# Substitutions in a minibinder against LSm8

The starting design is a 63-residue minibinder that sets a helix and several strands against U6 snRNA-associated Sm-like protein LSm8. All structures and outcomes here are computed, not measured.

Target: MTSALENYINRTVAVITSDGRMIVGTLKGFDQTINLILDESHERVFSSSQGVEQVVLGLYIVRGDNVAVIGEIDEETDSALDLGNIRAEPLNSVVH

Starting design: PEEREYEKDNIKIIVRVLEDGRYRLIFYRDGREERSTTVDSEIDAEYMVKFVLSEPNPFFINA

Predicted structure:
């Protein structure tokens, strides 16, 4: 677990929290309980009129017990997510 | 529909509409439930689904 997070140090990550927020920032550090230190961070707040609004947080700590998903976000992914009508791409139905 | 399923590679996400109108996202890897979160709107749910499925190696915290 901790070795996977080391690969994300100094990379731009998106963190989905257990209470349903998405925090984007540069991962500067973490500890054994997965508390995350994010620099130059913002929260992405979803709006029906705009799709996504960004709220600047700066240096922000996400508590480990509130972390659900961590993923690297790059410019291509970020551009795809900023389409206004935020719908997942059509997926194949699961067959039994 | 009360429940939607999204799948890509070894990741599956179930989006379930709760009785109070919120949306529960349940994340699976290799058929095993890893984590869940709950959001207030369908727009939030769709955005998070799109992000997770765009990530080649999403890291789920399950403990």
């Amino acid at each position: 677990m901790t070795s996977a997070l080391e690969n994300y140090i100094n990379r731009t990550v998106a963190v989905i929290t257990s209470d349903g927020r998405m925090i984007v920032g540069t991962l500067k550090g973490f500890d054994q309980t997965i508390n995350l230190i994010l620099d130059e961070s913002h929260e992405r707040v979803f709006s029906s009129s705009q799709g996504v609004e960004q709220v600047v947080l700066g240096l922000y700590i996400v508590r480990g017990d509130n972390v659900a998903v961590i993923g690297e976000i790059d410019e291509e992914t970020d551009s795809a997510l900023d389409l206004g009508n935020i719908r997942a791409e059509p997926l194949n139905s699961v067959v039994h | 529909p009360e429940e939607r399923e999204y799948e890509k590679d070894n990741i599956k996400i179930i989006v379930r509409v709760l009785e109070d109108g919120r949306y529960r996202l349940i994340f699976y890897r290799d058929g095993r439930e890893e984590r869940s979160t709950t959001v207030d709107s369908e727009i939030d749910a769709e955005y998070m689904v799109k992000f997770v499925l765009s990530e080649p190696n999403p890291f789920f915290i399950n403990a």

The binder's fifth strand pairs with a target strand, F59 and I61 making backbone hydrogen bonds to target I70 and A68. Its fourth strand runs beside the target's S18 loop. From the helix, Y47 lies against target M22, R44, F46, L81 and I86, while F51 meets target A14, I16, M22, G71, I73 and L81. Each candidate is compared with the baseline, the best design so far.

## 1. F51→L

Once F51→L is made, the binder is predicted to grip the target more loosely than the baseline does. The variant cannot be placed reliably, but leucine may be too small for the hydrophobic patch that the ring covers.

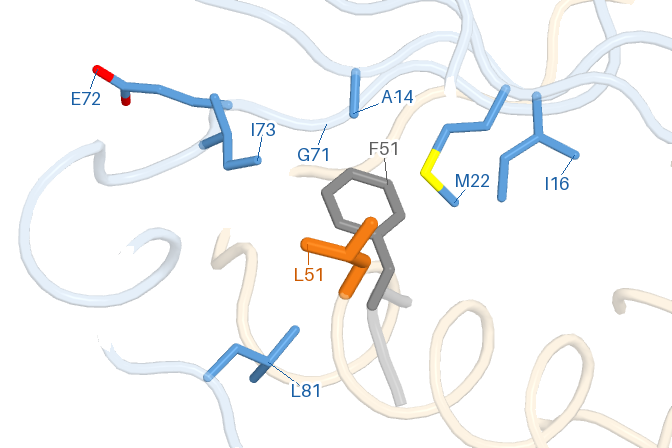
F51→L, with the old side chain gray, the new one orange, and target residues including A14, I16, M22 and L81 blue. Only one of the repeated predictions is pictured each time, with dashes for its possible hydrogen bonds; the discussion ignores those that don't recur across predictions.

## 2. E46→D

With E46→D, predicted binding stays flat. The shorter helix side chain loses its salt bridge to target R87 and only grazes that residue and I86, suggesting that the bridge contributes little. E46 stays.

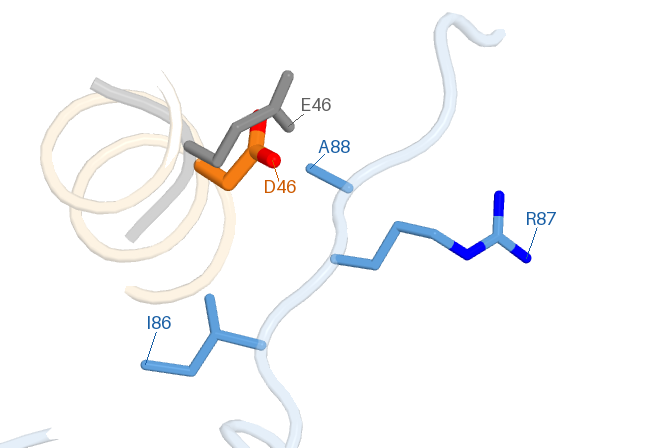
E46→D beside target I86, R87 and A88.

## 3. F51→Q

Taken alone, F51→Q is expected to bind less tightly than the baseline. No dependable pose emerges, though a polar amide is plausibly costly to bury against target I16 and M22.

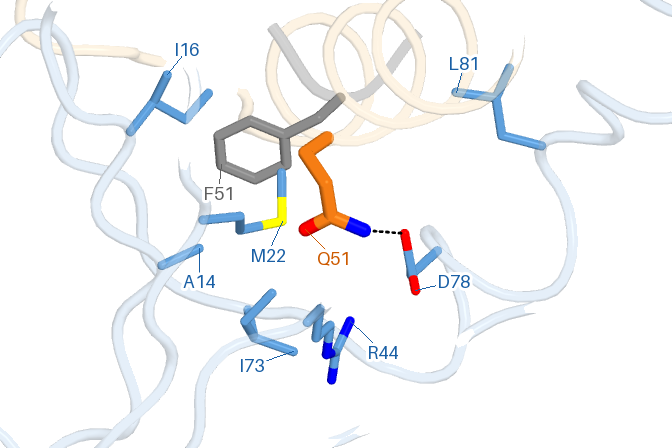
F51→Q with target A14, I16, M22, I73 and L81.

## 4. F27→I

Given F27→I, the binder is predicted to bind worse. The ring reaches from the third strand to target V69. Isoleucine may fall short, but the variant's placement is too uncertain to tell.

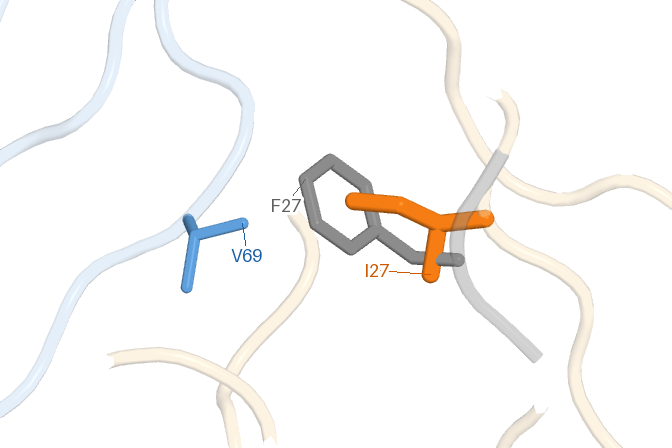
F27→I beside target V69.

## 5. F51→Y

Against the baseline, F51→Y is modelled as the weaker binder, again with no trustworthy pose. Since leucine, glutamine and tyrosine all lose, I infer that the site prefers a full-sized, wholly nonpolar ring.

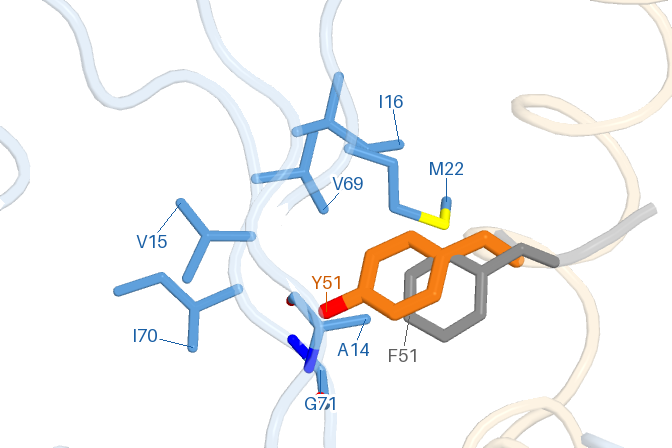
F51→Y laid onto the earlier design's pose, with target A14, I16, M22 and V69.

## 6. Y47→F and F51→L

With Y47→F and F51→L together, the predicted hold is weaker. Phenylalanine lacks the hydroxyl that presumably links Y47 to target R44, but the new contacts are uncertain. F51→L already loses alone, so this says little about Y47→F, and the starting design remains the baseline.

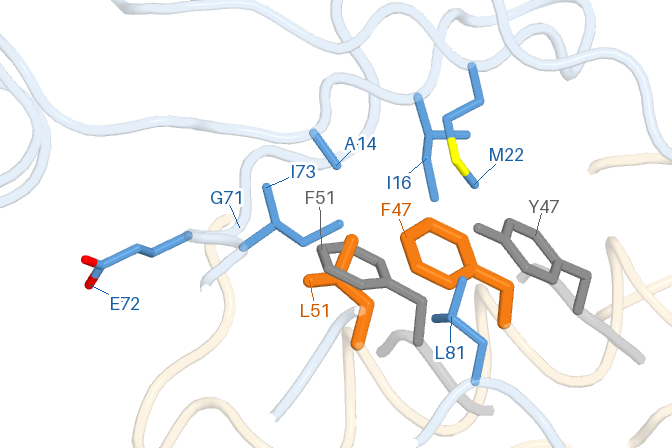
The Y47→F and F51→L variant near target A14, I16, M22 and L81.

## 7. F59→I and A63→Q

Once F59→I and A63→Q are made, the binder is predicted to grip far more tightly. I59 keeps the backbone bond to target I70 and the packing on helix residues A4 and L5, trading packing on M1 and I70 for Y8. Binder I61 now packs against target I70, and the terminal Q63 brushes target G64, where alanine had no steady partner.

Isoleucine's preference for strands may help the pairing, but neither substitution is tested alone. Both enter the baseline.

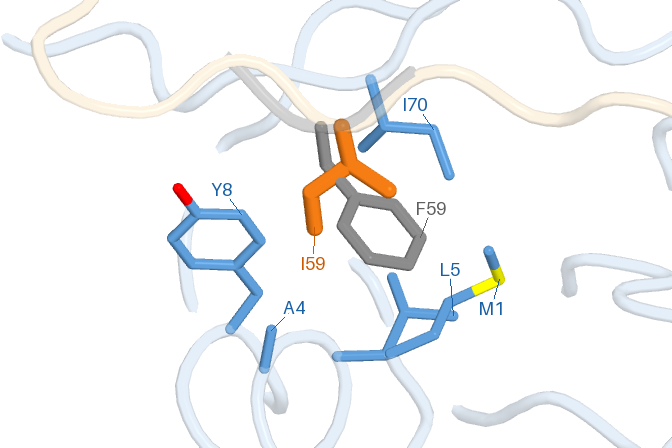
F59→I among target M1, A4, L5, Y8 and I70.

## 8. V39→Q and E55→L

If V39→Q and E55→L are applied, predicted binding drops sharply. On the fourth strand, Q39 replaces packing on target G20 with a hydrogen bond to its backbone. In the loop after the helix, L55 still touches target G71 but loses both packing and a hydrogen bond with E72.

Binder Y47 also loses its bond to target R44 and its contact with L81, and binder F51 leaves target G71. A new backbone bond from binder N57 to target Y8 evidently does not compensate. The two effects cannot be separated, and neither substitution is kept.

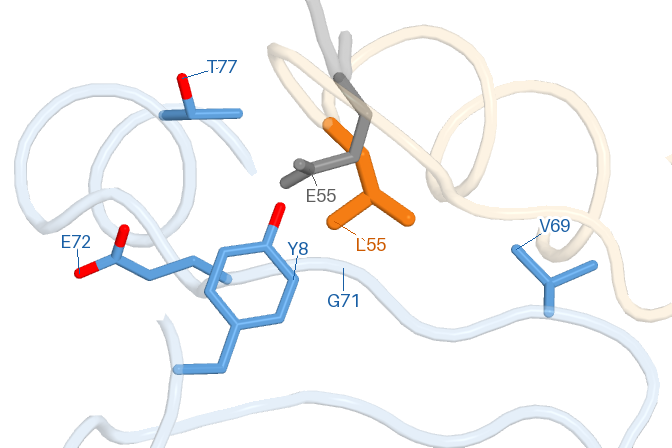
E55→L with target Y8, G71, E72 and T77.

## 9. D44→E

Taken alone, D44→E is expected to bind more tightly than the baseline. Either helix residue rests on target F46, and the only added contact is between binder T37 and target I16. The extra methylene may sit better against the ring, though the contacts do not really explain the gain. E44 is carried forward.

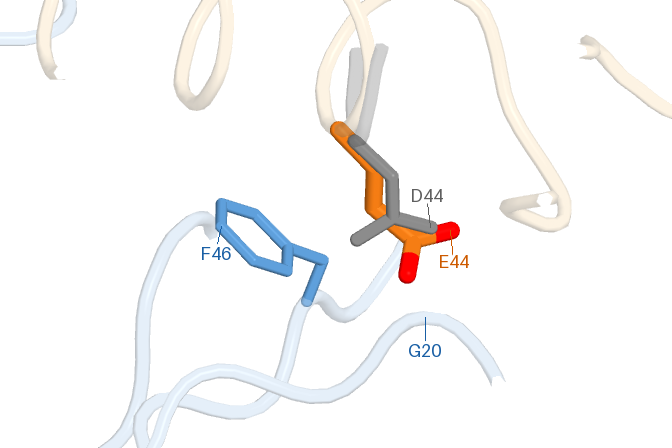
D44→E beside target G20 and F46.

## 10. E55→S

Given E55→S, the binder is predicted to bind no differently. Serine gives up packing on target G71 and E72 but keeps the hydrogen bond to the E72 backbone, which may matter more than size or charge. Binder R35 also loses its bond to the backbone of target V67. E55 stays.

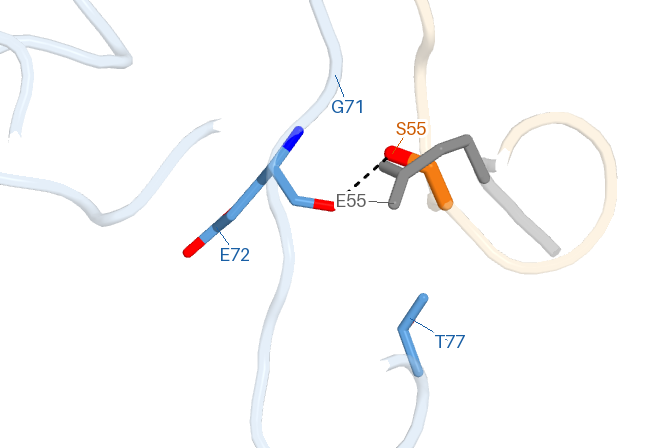
E55→S beside target G71, E72 and T77.

## 11. R35→A

Against the baseline, R35→A is modelled as the stronger binder. This fourth-strand position still packs on target A68 but no longer bonds to the V67 backbone. Binder Q63 now bonds there instead and lies against target D65, while packing on target I70 passes from binder I61 to I59.

Removing the long arginine perhaps lets the binder's C-terminus settle in. A35 joins the baseline.

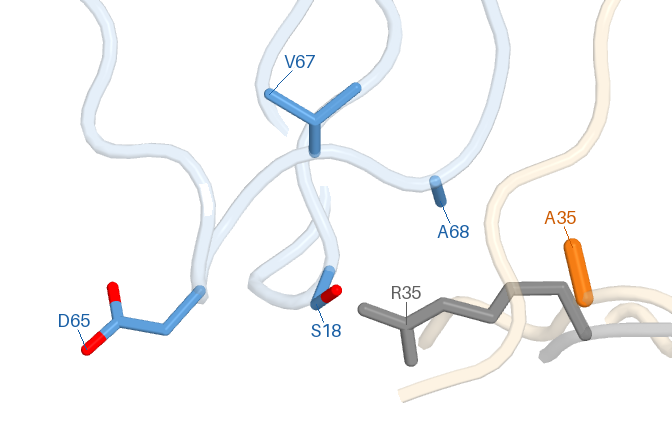
R35→A with target S18, D65, V67 and A68.

## 12. E55→I

In the E55→I variant, the predicted hold is weaker. Like leucine, isoleucine touches target G71 but loses the hydrogen bond to E72. Other contacts shift both ways: binder T38 gains a backbone bond with target S18, for example, while binder V39 leaves target G20.

Serine keeps the E72 bond at no apparent cost, so position 55 seems to need a polar side chain. The baseline stands.

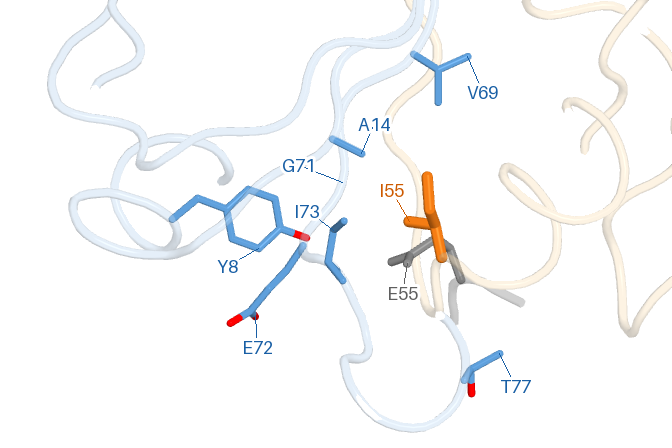
E55→I with target G71, E72, I73 and T77.

## 13. E19→D and I43→E

With E19→D and I43→E, computed binding stays level. Loop position 19 has no steady target contact in either form. On the helix, E43 loses isoleucine's contact with target L83, while binder I59 picks up target M1. The L83 contact looks dispensable, but neither substitution is adopted.

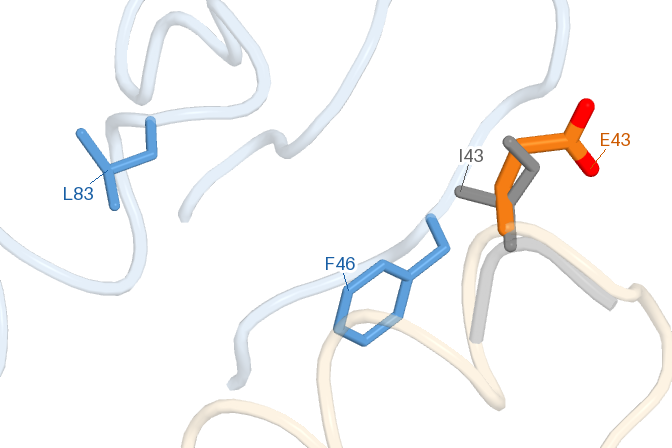
I43→E near target F46 and L83.

## 14. Y6→F

On its own, Y6→F is expected to bind about as tightly as the baseline. On the first strand, tyrosine only skims target L91, whereas phenylalanine packs along L91, N92 and S93. Binder I59 again reaches target M1. The target's tail may be too mobile to reward extra packing, and Y6 stays.

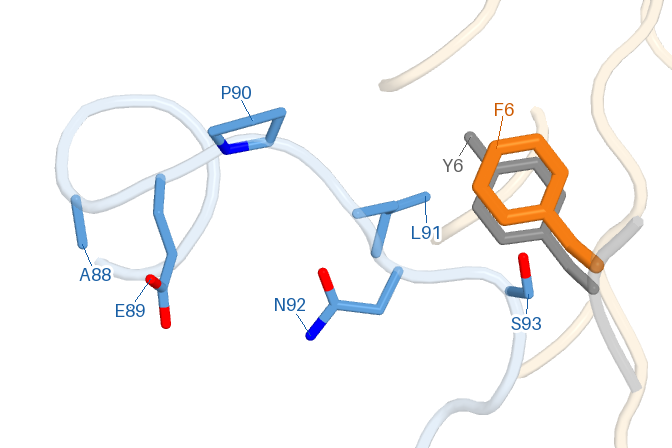
Y6→F beside target P90, L91, N92 and S93.

## 15. E5→I

Given E5→I, the binder is predicted to bind much as before. This neighboring strand position swaps a glancing contact with target N92 for packing on the terminal H96. Contact with the tail again seems to add little, and E5 stays.

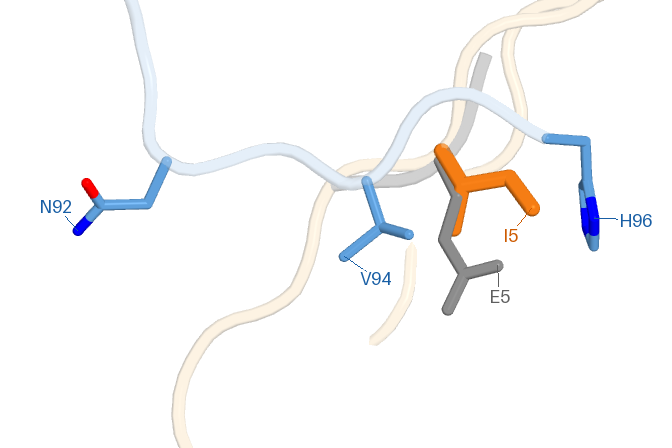
E5→I with target N92, V94 and H96.

## 16. Y47→N

Against the baseline, Y47→N is computed to be the weaker binder. Tyrosine spans target M22, R44, F46, V52, L81 and I86 and hydrogen-bonds to R44, while asparagine reaches only F46 and I86. Although binder F51 regains target I73, a small polar residue probably covers this largely hydrophobic surface poorly. Y47 is retained.

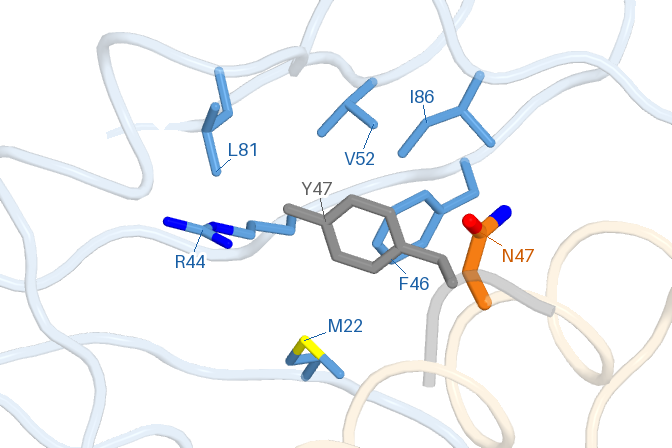
Y47→N among target M22, R44, F46, V52, L81 and I86.

## 17. Y47→I

In the Y47→I variant, the predicted hold is essentially unchanged. Isoleucine also loses the bond to target R44 but packs on F46, L83 and I86, and binder T38 adds backbone bonds to target S18 and G20. Set beside asparagine, this suggests that hydrophobic character matters more than the R44 bond, though the new backbone pairing may be compensating. The baseline keeps Y47.

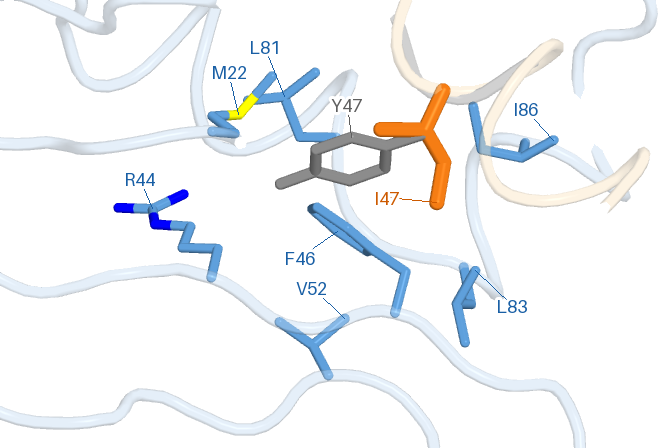
Y47→I among target R44, F46, L83 and I86.

## The best design and what LSm8 wants

Candidate 11 is the best overall. It carries R35→A, D44→E, F59→I and A63→Q, has a confidently modelled interface, and is predicted to bind far better than the start.

Final design: PEEREYEKDNIKIIVRVLEDGRYRLIFYRDGREEASTTVDSEIEAEYMVKFVLSEPNPIFINQ

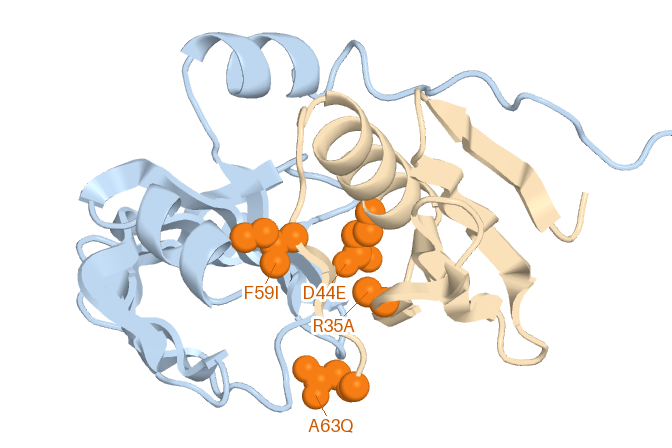
The final complex, with the target pale blue, the binder pale orange, and side chains that differ from the start as orange spheres.

The predictions favor a binder that pairs a strand with target A68 and I70 and covers the adjacent hydrophobic face. They prefer phenylalanine at binder position 51, over target A14, I16 and M22, and at 27, against target V69. Binder position 47 needs hydrophobic bulk, with tyrosine and isoleucine both serving, and glutamate does better than aspartate at 44.

Toward the binder's C-terminus, the predictions favor glutamate or serine at 55 to bond with the backbone of target E72. Binder I59 and Q63 are favored as a pair, along with a small residue nearby at 35.

The choices to avoid are leucine, glutamine or tyrosine at 51, isoleucine at 27, asparagine at 47 and aliphatic residues at 55. Extra packing on the target's tail and the salt bridge to its R87 bring little predicted benefit.